Researcher: The target is a PepSY domain-containing protein from Halalkalibacter, possibly just one domain of it: MSIGIWLQNKKGPQNITPETALKKVKKAMQPTHHISGSWIHMVPETVTRQSIDYHVYRGGISTATDTGTVQYEFLVATNSGTIIELKPL

The starting nanobody, numbered sequentially along its chain, is: EVQLVESGGGLVQTGDSLRLSCAASGSISSLVYAAWFRQAPGKQRELVARVFSGGSTEYADFAKVRFTISRDTAKQTVYLQMSSLRPEDTAVYYCAVAFNDFLYWGQGTQVTVSS

The predicted pose of the binder on its target:
Amino acid sequence: MSIGIWLQNKKGPQNITPETALKKVKKAMQPTHHISGSWIHMVPETVTRQSIDYHVYRGGISTATDTGTVQYEFLVATNSGTIIELKPL
Amino acid sequence: EVQLVESGGGLVQTGDSLRLSCAASGSISSLVYAAWFRQAPGKQRELVARVFSGGSTEYADFAKVRFTISRDTAKQTVYLQMSSLRPEDTAVYYCAVAFNDFLYWGQGTQVTVSS
């Protein structure tokens, strides 16, 4: 029996859902931003930052300001909801 | 990309009806579903109703009798007709749309039902 087959059938820590991941990002931003919309790509990707590979969801947050709209793009770890990257577009 | 704008919320009395609208700007192709969720203060967000691209629907138990979800494909708009409103229906109502492996959410619209 190969280890790969056993690991596929006996799940370790599962990914949080894309919905839960988006909710965590919004909760982190809500104290300082007025959120007007959001999206998340439901298919995980692998990205490398500082020589470390992360499994992430990619998404976006639209915020309203006195002078218009600022849009952010984020990467959030699929295993925890930790924000890996959050940048204005 | 797609933005969702909810409208139609407000302050109403017990027993009143409201129709919520969710209009999508931008092109939607290969729709999977459109849905309404709600979140009351101190509670988890919960599904209210969902309509799939083929027209089938799914309702939460509390909504089955009193609420109707529908869509106007030409206008890219989804509606939630709410009747016999009760104070426990007070919540922010959110529109969500899933297509092309993306899930989009609007800002929400407040519904407040007074006694």

Modeller: Structures and outcomes here are computed, not measured, with each change judged by how a structure prediction model scores the interface.

Researcher: What do Asp101Ser, Phe102Tyr and Leu103Val do together in the binder's CDR3?

Modeller: The mutant ranks lower than the starting design, which remains our baseline. Originally, binder Asp101 and Leu103 form backbone hydrogen bonds with target Met42 and Ile40, while Phe102 rests against target Trp39 and His41. The mutant has no reliable pose, so its contacts are unknown.

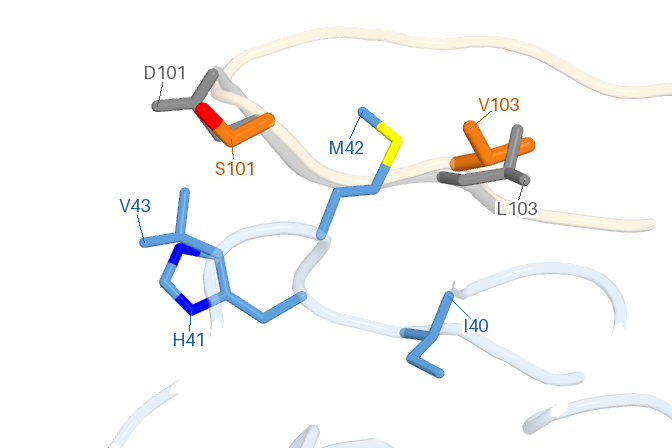
Asp101Ser and Leu103Val overlaid on the earlier pose near target Ile40 to Val43, with old side chains gray, new ones orange and target residues blue. Each close-up shows one of several predicted models, with close polar atoms joined by dashes; some don't hold up in repeat predictions, and the text doesn't count them.

Researcher: And Phe102Leu, Leu103Tyr and Tyr104Leu?

Modeller: This one is inferior by the score. It removes both binder rings that lie against target Trp39, at 102 and 104, and puts a bulkier group where Leu103 meets target Met42. Either might matter, but the prediction settles on no clear arrangement.

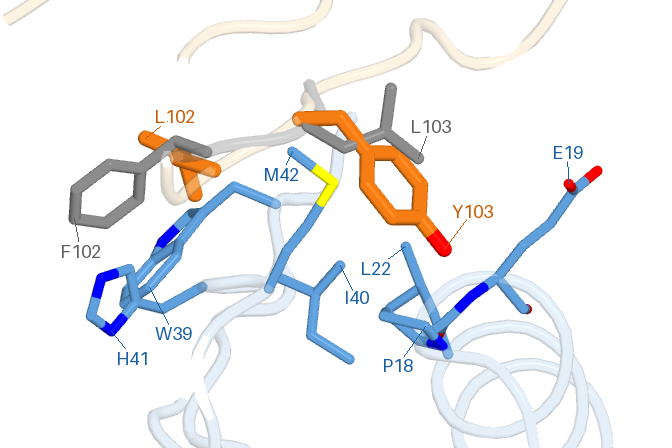
Leu103Tyr and Phe102Leu overlaid on the earlier pose near target Trp39, Ile40, His41 and Met42.

Researcher: What about Phe102Trp with Leu103Ile?

Modeller: The predicted effect is negative. The ring facing target Trp39 and His41 grows, and the side chain beside target Met42 changes shape. Both replacements are conservative, yet the binder cannot be placed with confidence.

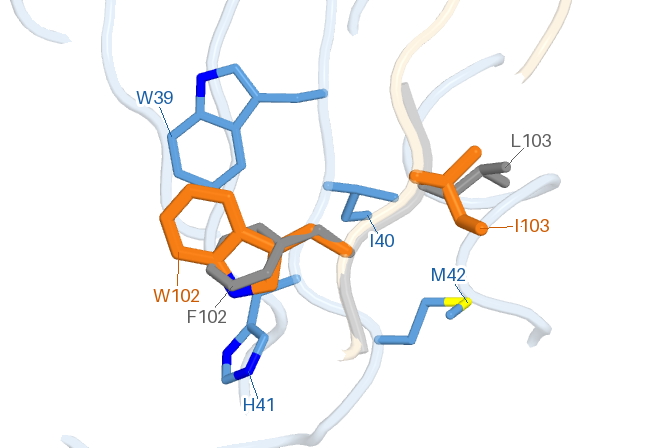
Leu103Ile and Phe102Trp overlaid on the earlier pose beside target Trp39 to Met42.

Researcher: And Leu103Ile alone?

Modeller: It also ranks lower, with an uncertain pose. Isoleucine branches closer to the backbone than leucine, which may fit poorly by target Ile40 and Met42 in this version of the binder.

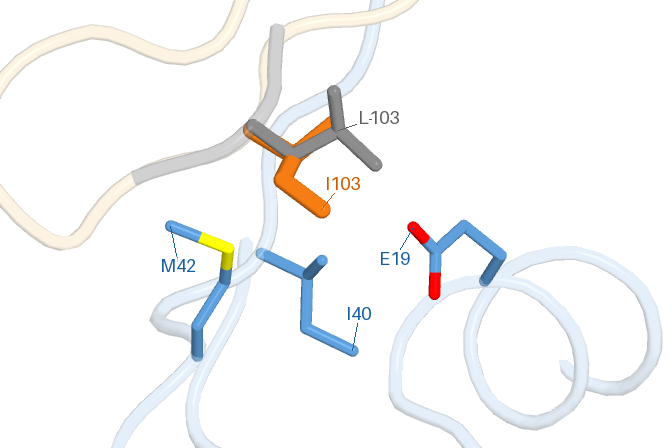
Leu103Ile with target Glu19, Ile40 and Met42.

Researcher: How do Phe102Ala and Leu103Gln fare?

Modeller: They are inferior by the score, so the starting design stands. Alanine lacks the ring that covers target Trp39 and His41, and glutamine brings a polar group toward target Met42. Lost hydrophobic contact is plausible, though there is no dependable pose to confirm it.

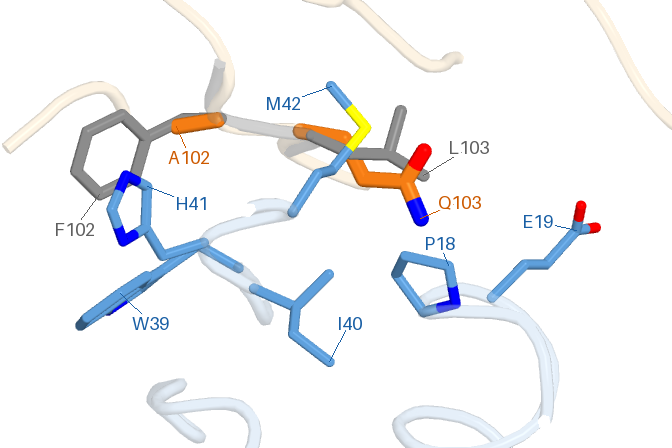
Leu103Gln and Phe102Ala overlaid on the earlier pose near target Trp39 to Met42.

Researcher: Suppose Arg50Gly, in CDR2, joins Phe102Trp and Leu103Ile.

Modeller: The predicted effect is positive, and this becomes the baseline. The pose shifts. Binder Trp102 keeps target Trp39 and His41 and adds Ile40 and Arg58. Ile103 retains its backbone bond and Met42 contact while reaching Ile3 and Leu7 in a target helix. Binder Tyr33 and Glu58 now meet target Ile3 and Ser2, respectively.

The same CDR3 pair ranks lower without Arg50Gly, so that replacement makes the difference here. Neither arginine nor glycine touches the target consistently, but removing a long, charged side chain may make room for the helix.

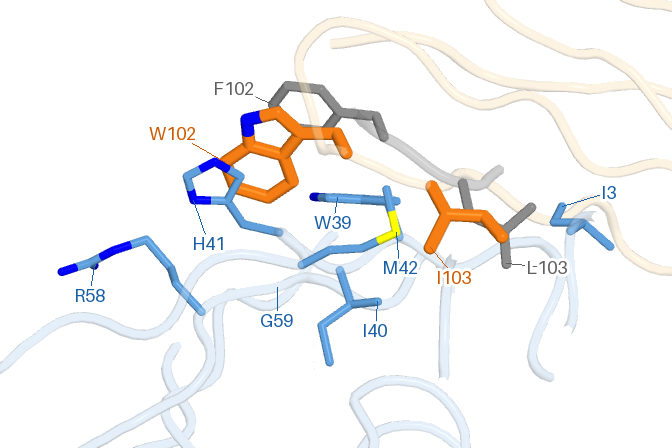
Leu103Ile and Phe102Trp with target Ile3, Trp39, Ile40, His41, Met42 and Arg58.

Researcher: What does Tyr104Asn, in CDR3, do to that baseline?

Modeller: It ranks far lower. Tyrosine lies against target Trp39, whereas the asparagine mutant has no trustworthy pose. A small amide probably cannot replace a broad aromatic face there.

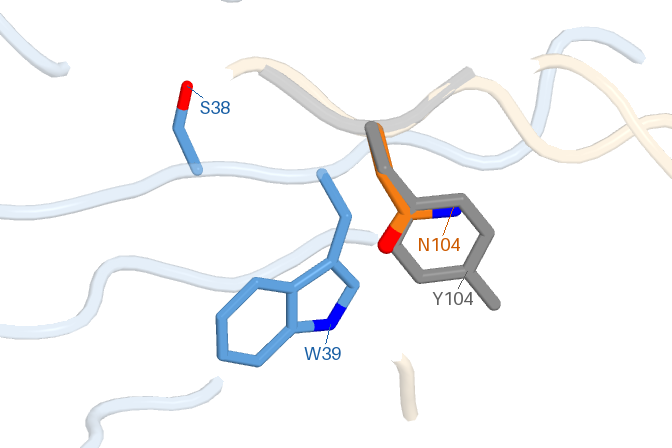
Tyr104Asn beside target Ser38 and Trp39.

Researcher: And Tyr33Phe, in CDR1?

Modeller: That mutant is far superior by the score and takes over as the baseline. Tyrosine contacts target Ile3, while phenylalanine contacts both Ile3 and Trp6. Binder Phe37 gains target Leu7, Leu47 gains Ile3, and Glu58 hydrogen-bonds to the Ile3 backbone, although binder Ile103 gives up contact with Leu7 and Met42. Dropping the hydroxyl plausibly lets the helix's hydrophobic face settle in without burying a polar group.

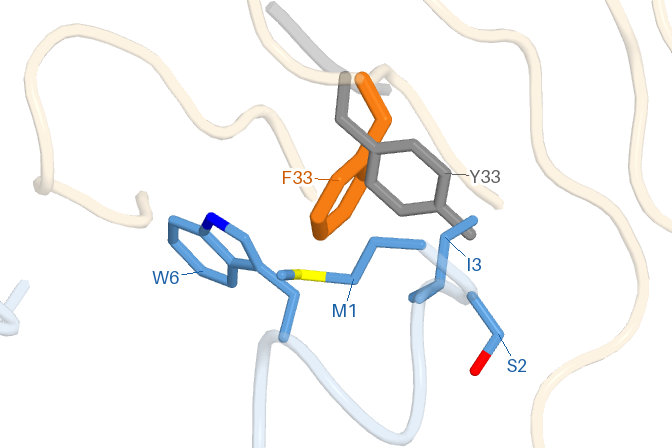
Tyr33Phe with target Met1, Ser2, Ile3 and Trp6.

Researcher: What comes of Phe33Ile with Asp101His?

Modeller: The predicted effect is strongly negative. The ring against target Ile3 and Trp6 goes, and a larger side chain replaces the aspartate beside target Met42 and Val43. The pose is unresolved, and neither replacement can be singled out.

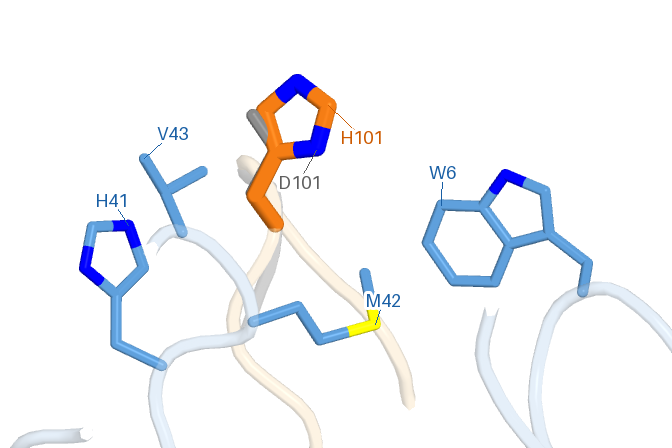
Asp101His near target Trp6, His41, Met42 and Val43.

Researcher: How about Gly50Asn alone?

Modeller: It ranks much lower. Glycine only grazes target Ile3, while asparagine presses against it, and binder Ile103 trades target Trp6 for Met42. The added contact may be the problem, since a polar amide now occupies space beside a hydrophobic residue and could displace the helix.

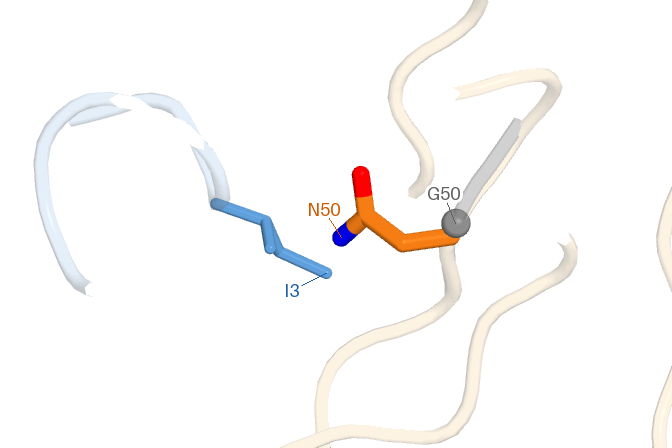
Gly50Asn next to target Ile3.

Researcher: And Phe52Leu with Glu58Gln, both in CDR2?

Modeller: The pair is superior by the score and is carried into the baseline. Binder Leu52 keeps phenylalanine's contact with target Ile3 and adds Met1. Gln58 keeps the hydrogen bond to the Ile3 backbone, adds one to the Met1 backbone, and leans on Ile3 instead of Ser2. Glutamine can donate as well as accept hydrogen bonds, which may suit this chain end, but the two replacements' contributions cannot be separated.

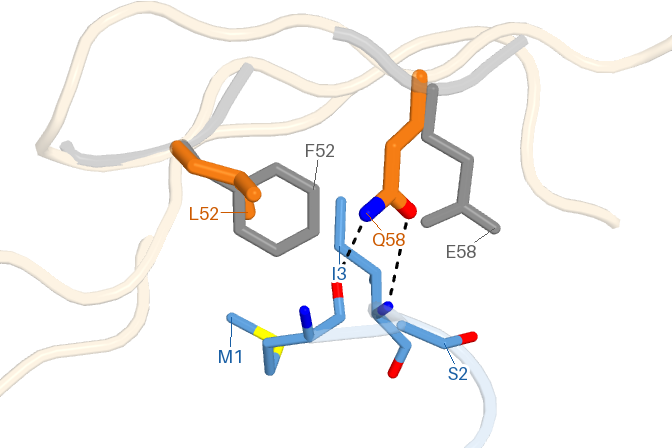
Glu58Gln and Phe52Leu with target Met1, Ser2 and Ile3.

Researcher: What happens with Ala35Leu in CDR1 and Ala98Phe in CDR3?

Modeller: The mutant is markedly inferior by the score. Binder Ala35 brushes target Ile3 and Ala98 sits against Trp6, whereas Leu35 finds no lasting contact and Phe98 only skims target Met42. Binder Val32 loses Trp6, and Phe33 loses Ile3. Framework Arg45 also loses its salt bridge to target Glu19 and ends up near the like-charged target Lys26. The extra bulk seems to push the helix out of place.

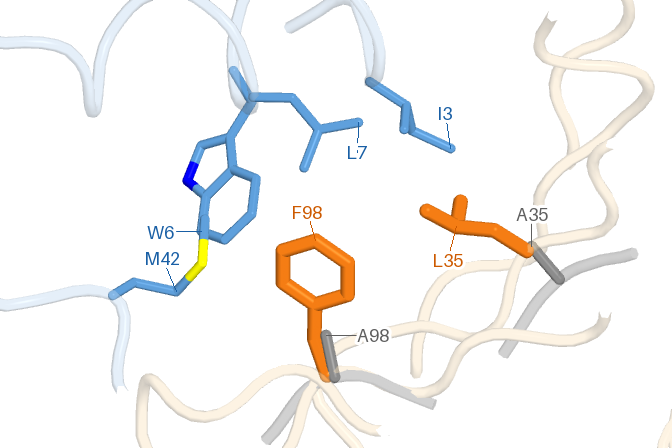
Ala98Phe and Ala35Leu with target Ile3, Trp6, Leu7 and Met42.

Researcher: And Phe33Trp, Leu52Val and Trp102Ser?

Modeller: Together they rank far lower, with no convincing pose. The ring by target Ile3 and Trp6 enlarges, the side chain reaching target Met1 shortens, and the indole spanning target Trp39, Ile40, His41 and Arg58 disappears. Any of these could contribute.

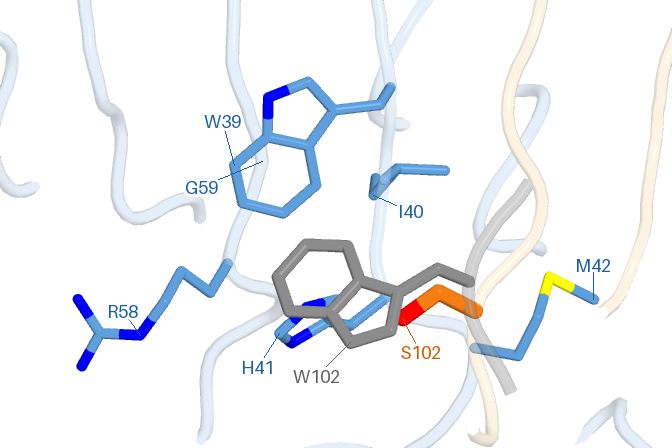
Trp102Ser near target Trp39, Ile40, His41 and Arg58.

Researcher: What of Phe33Leu, Gly50Tyr and Ile103Pro?

Modeller: The predicted effect is large and negative, and the binder's placement is unclear. In the baseline, Ile103 touches target Trp6 and Leu7 and pairs its backbone with Ile40. Proline lacks the amide hydrogen for such pairing. Tyr50 could also crowd target Ile3, and Leu33 offers the helix no ring, so the cause stays open.

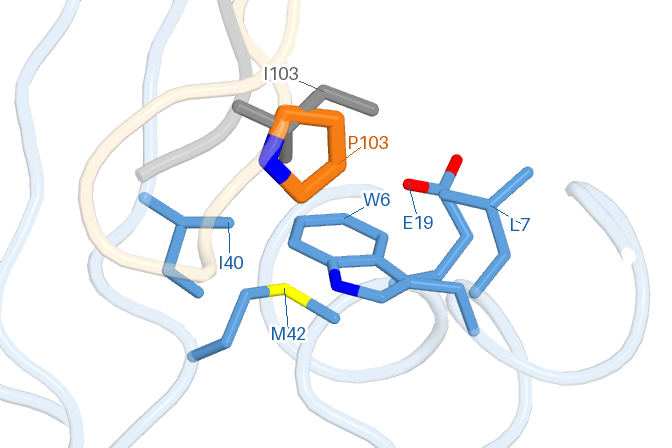
Ile103Pro overlaid on the earlier pose near target Trp6, Leu7, Ile40 and Met42.

Researcher: How do Asn100Arg and Asp101Lys, in CDR3, compare?

Modeller: They are far inferior by the score. Binder Lys101 preserves the backbone bond to target Met42 and the contact with Val43, while Arg100 loses asparagine's faint touch on target His41. Farther away, binder Leu52 and Gln58 stop packing against target Ile3, and Gln58 loses its bond to Met1. The added positive charge may be unwelcome, but the local contacts do not explain those distant losses.

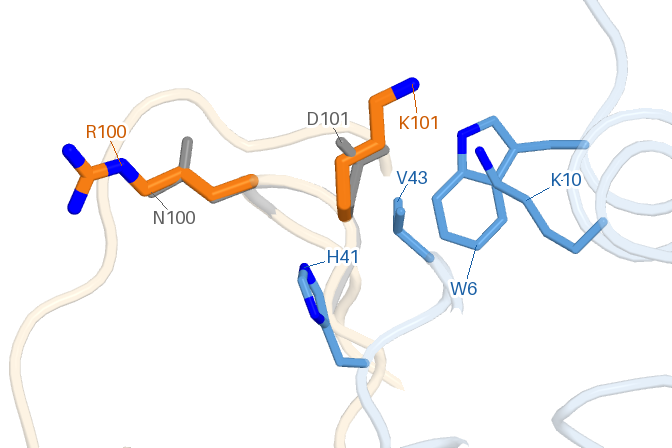
Asp101Lys and Asn100Arg near target Trp6, Lys10, His41 and Val43.

Researcher: And Phe33Pro, Leu52Ile and Tyr104Glu?

Modeller: This mutant ranks much lower and yields no credible pose. It removes the rings facing target Ile3, Trp6 and Trp39, and reshapes the side chain beside target Met1. Losing Tyr104 echoes Tyr104Asn, but here the replacements act together.

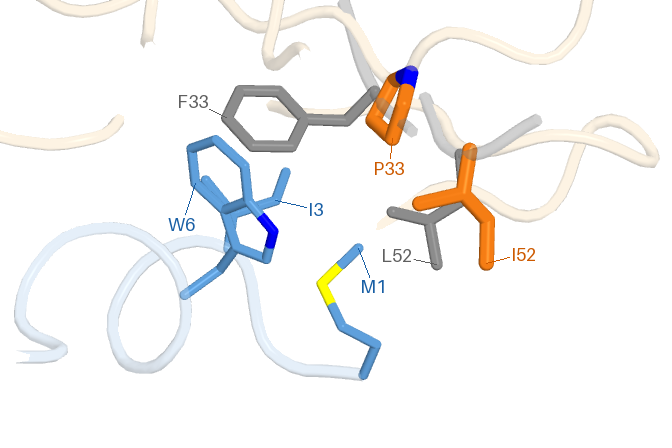
Phe33Pro and Leu52Ile overlaid on the earlier pose near target Met1, Ile3 and Trp6.

Researcher: Which design is best overall?

Modeller: The one carrying Tyr33Phe, Arg50Gly, Phe52Leu, Glu58Gln, Phe102Trp and Leu103Ile. It ranks far higher than the start, and its interface is confidently predicted.

Its sequence is: EVQLVESGGGLVQTGDSLRLSCAASGSISSLVFAAWFRQAPGKQRELVAGVLSGGSTQYADFAKVRFTISRDTAKQTVYLQMSSLRPEDTAVYYCAVAFNDWIYWGQGTQVTVSS

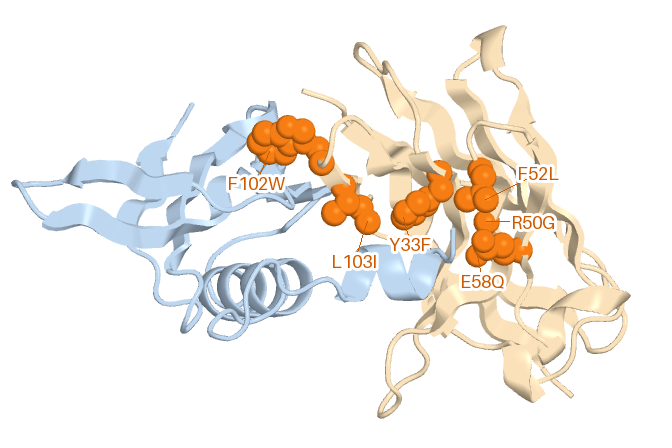
The whole final complex, with the target pale blue, the binder pale orange and side chains that differ from the start as orange spheres.

Researcher: So what does this target want from a binder?

Modeller: The predictions favor a binder that holds two neighbouring surfaces. Along the target's strand and adjoining loop, binder Asp101, Ile103, Trp105 and Gln107 form backbone bonds with Met42, Ile40, Ser38 and Ser36. Aromatic side chains at binder 102 and 104 cover target Trp39, and binder Arg45 pairs with target Glu19.

For the target's Ile3, Trp6 and Leu7, the predictions favor a roomy hydrophobic cradle. Binder Phe33, without a hydroxyl, lines it along with Val32, Phe37, Leu47 and Ile103, while Gly50, Ala35 and Ala98 stay small. Binder Leu52 and Gln58, favored as a pair, meet the target's N-terminus. Ile103 ranks lower on its own and is supported only alongside Gly50 and Trp102.

The predictions argue against filling the space at binder 50 or giving up the ring at 104. On evidence from combined replacements, they also disfavor bulk at 35 and 98, positive charges at 100 and 101, and proline in the paired CDR3 backbone.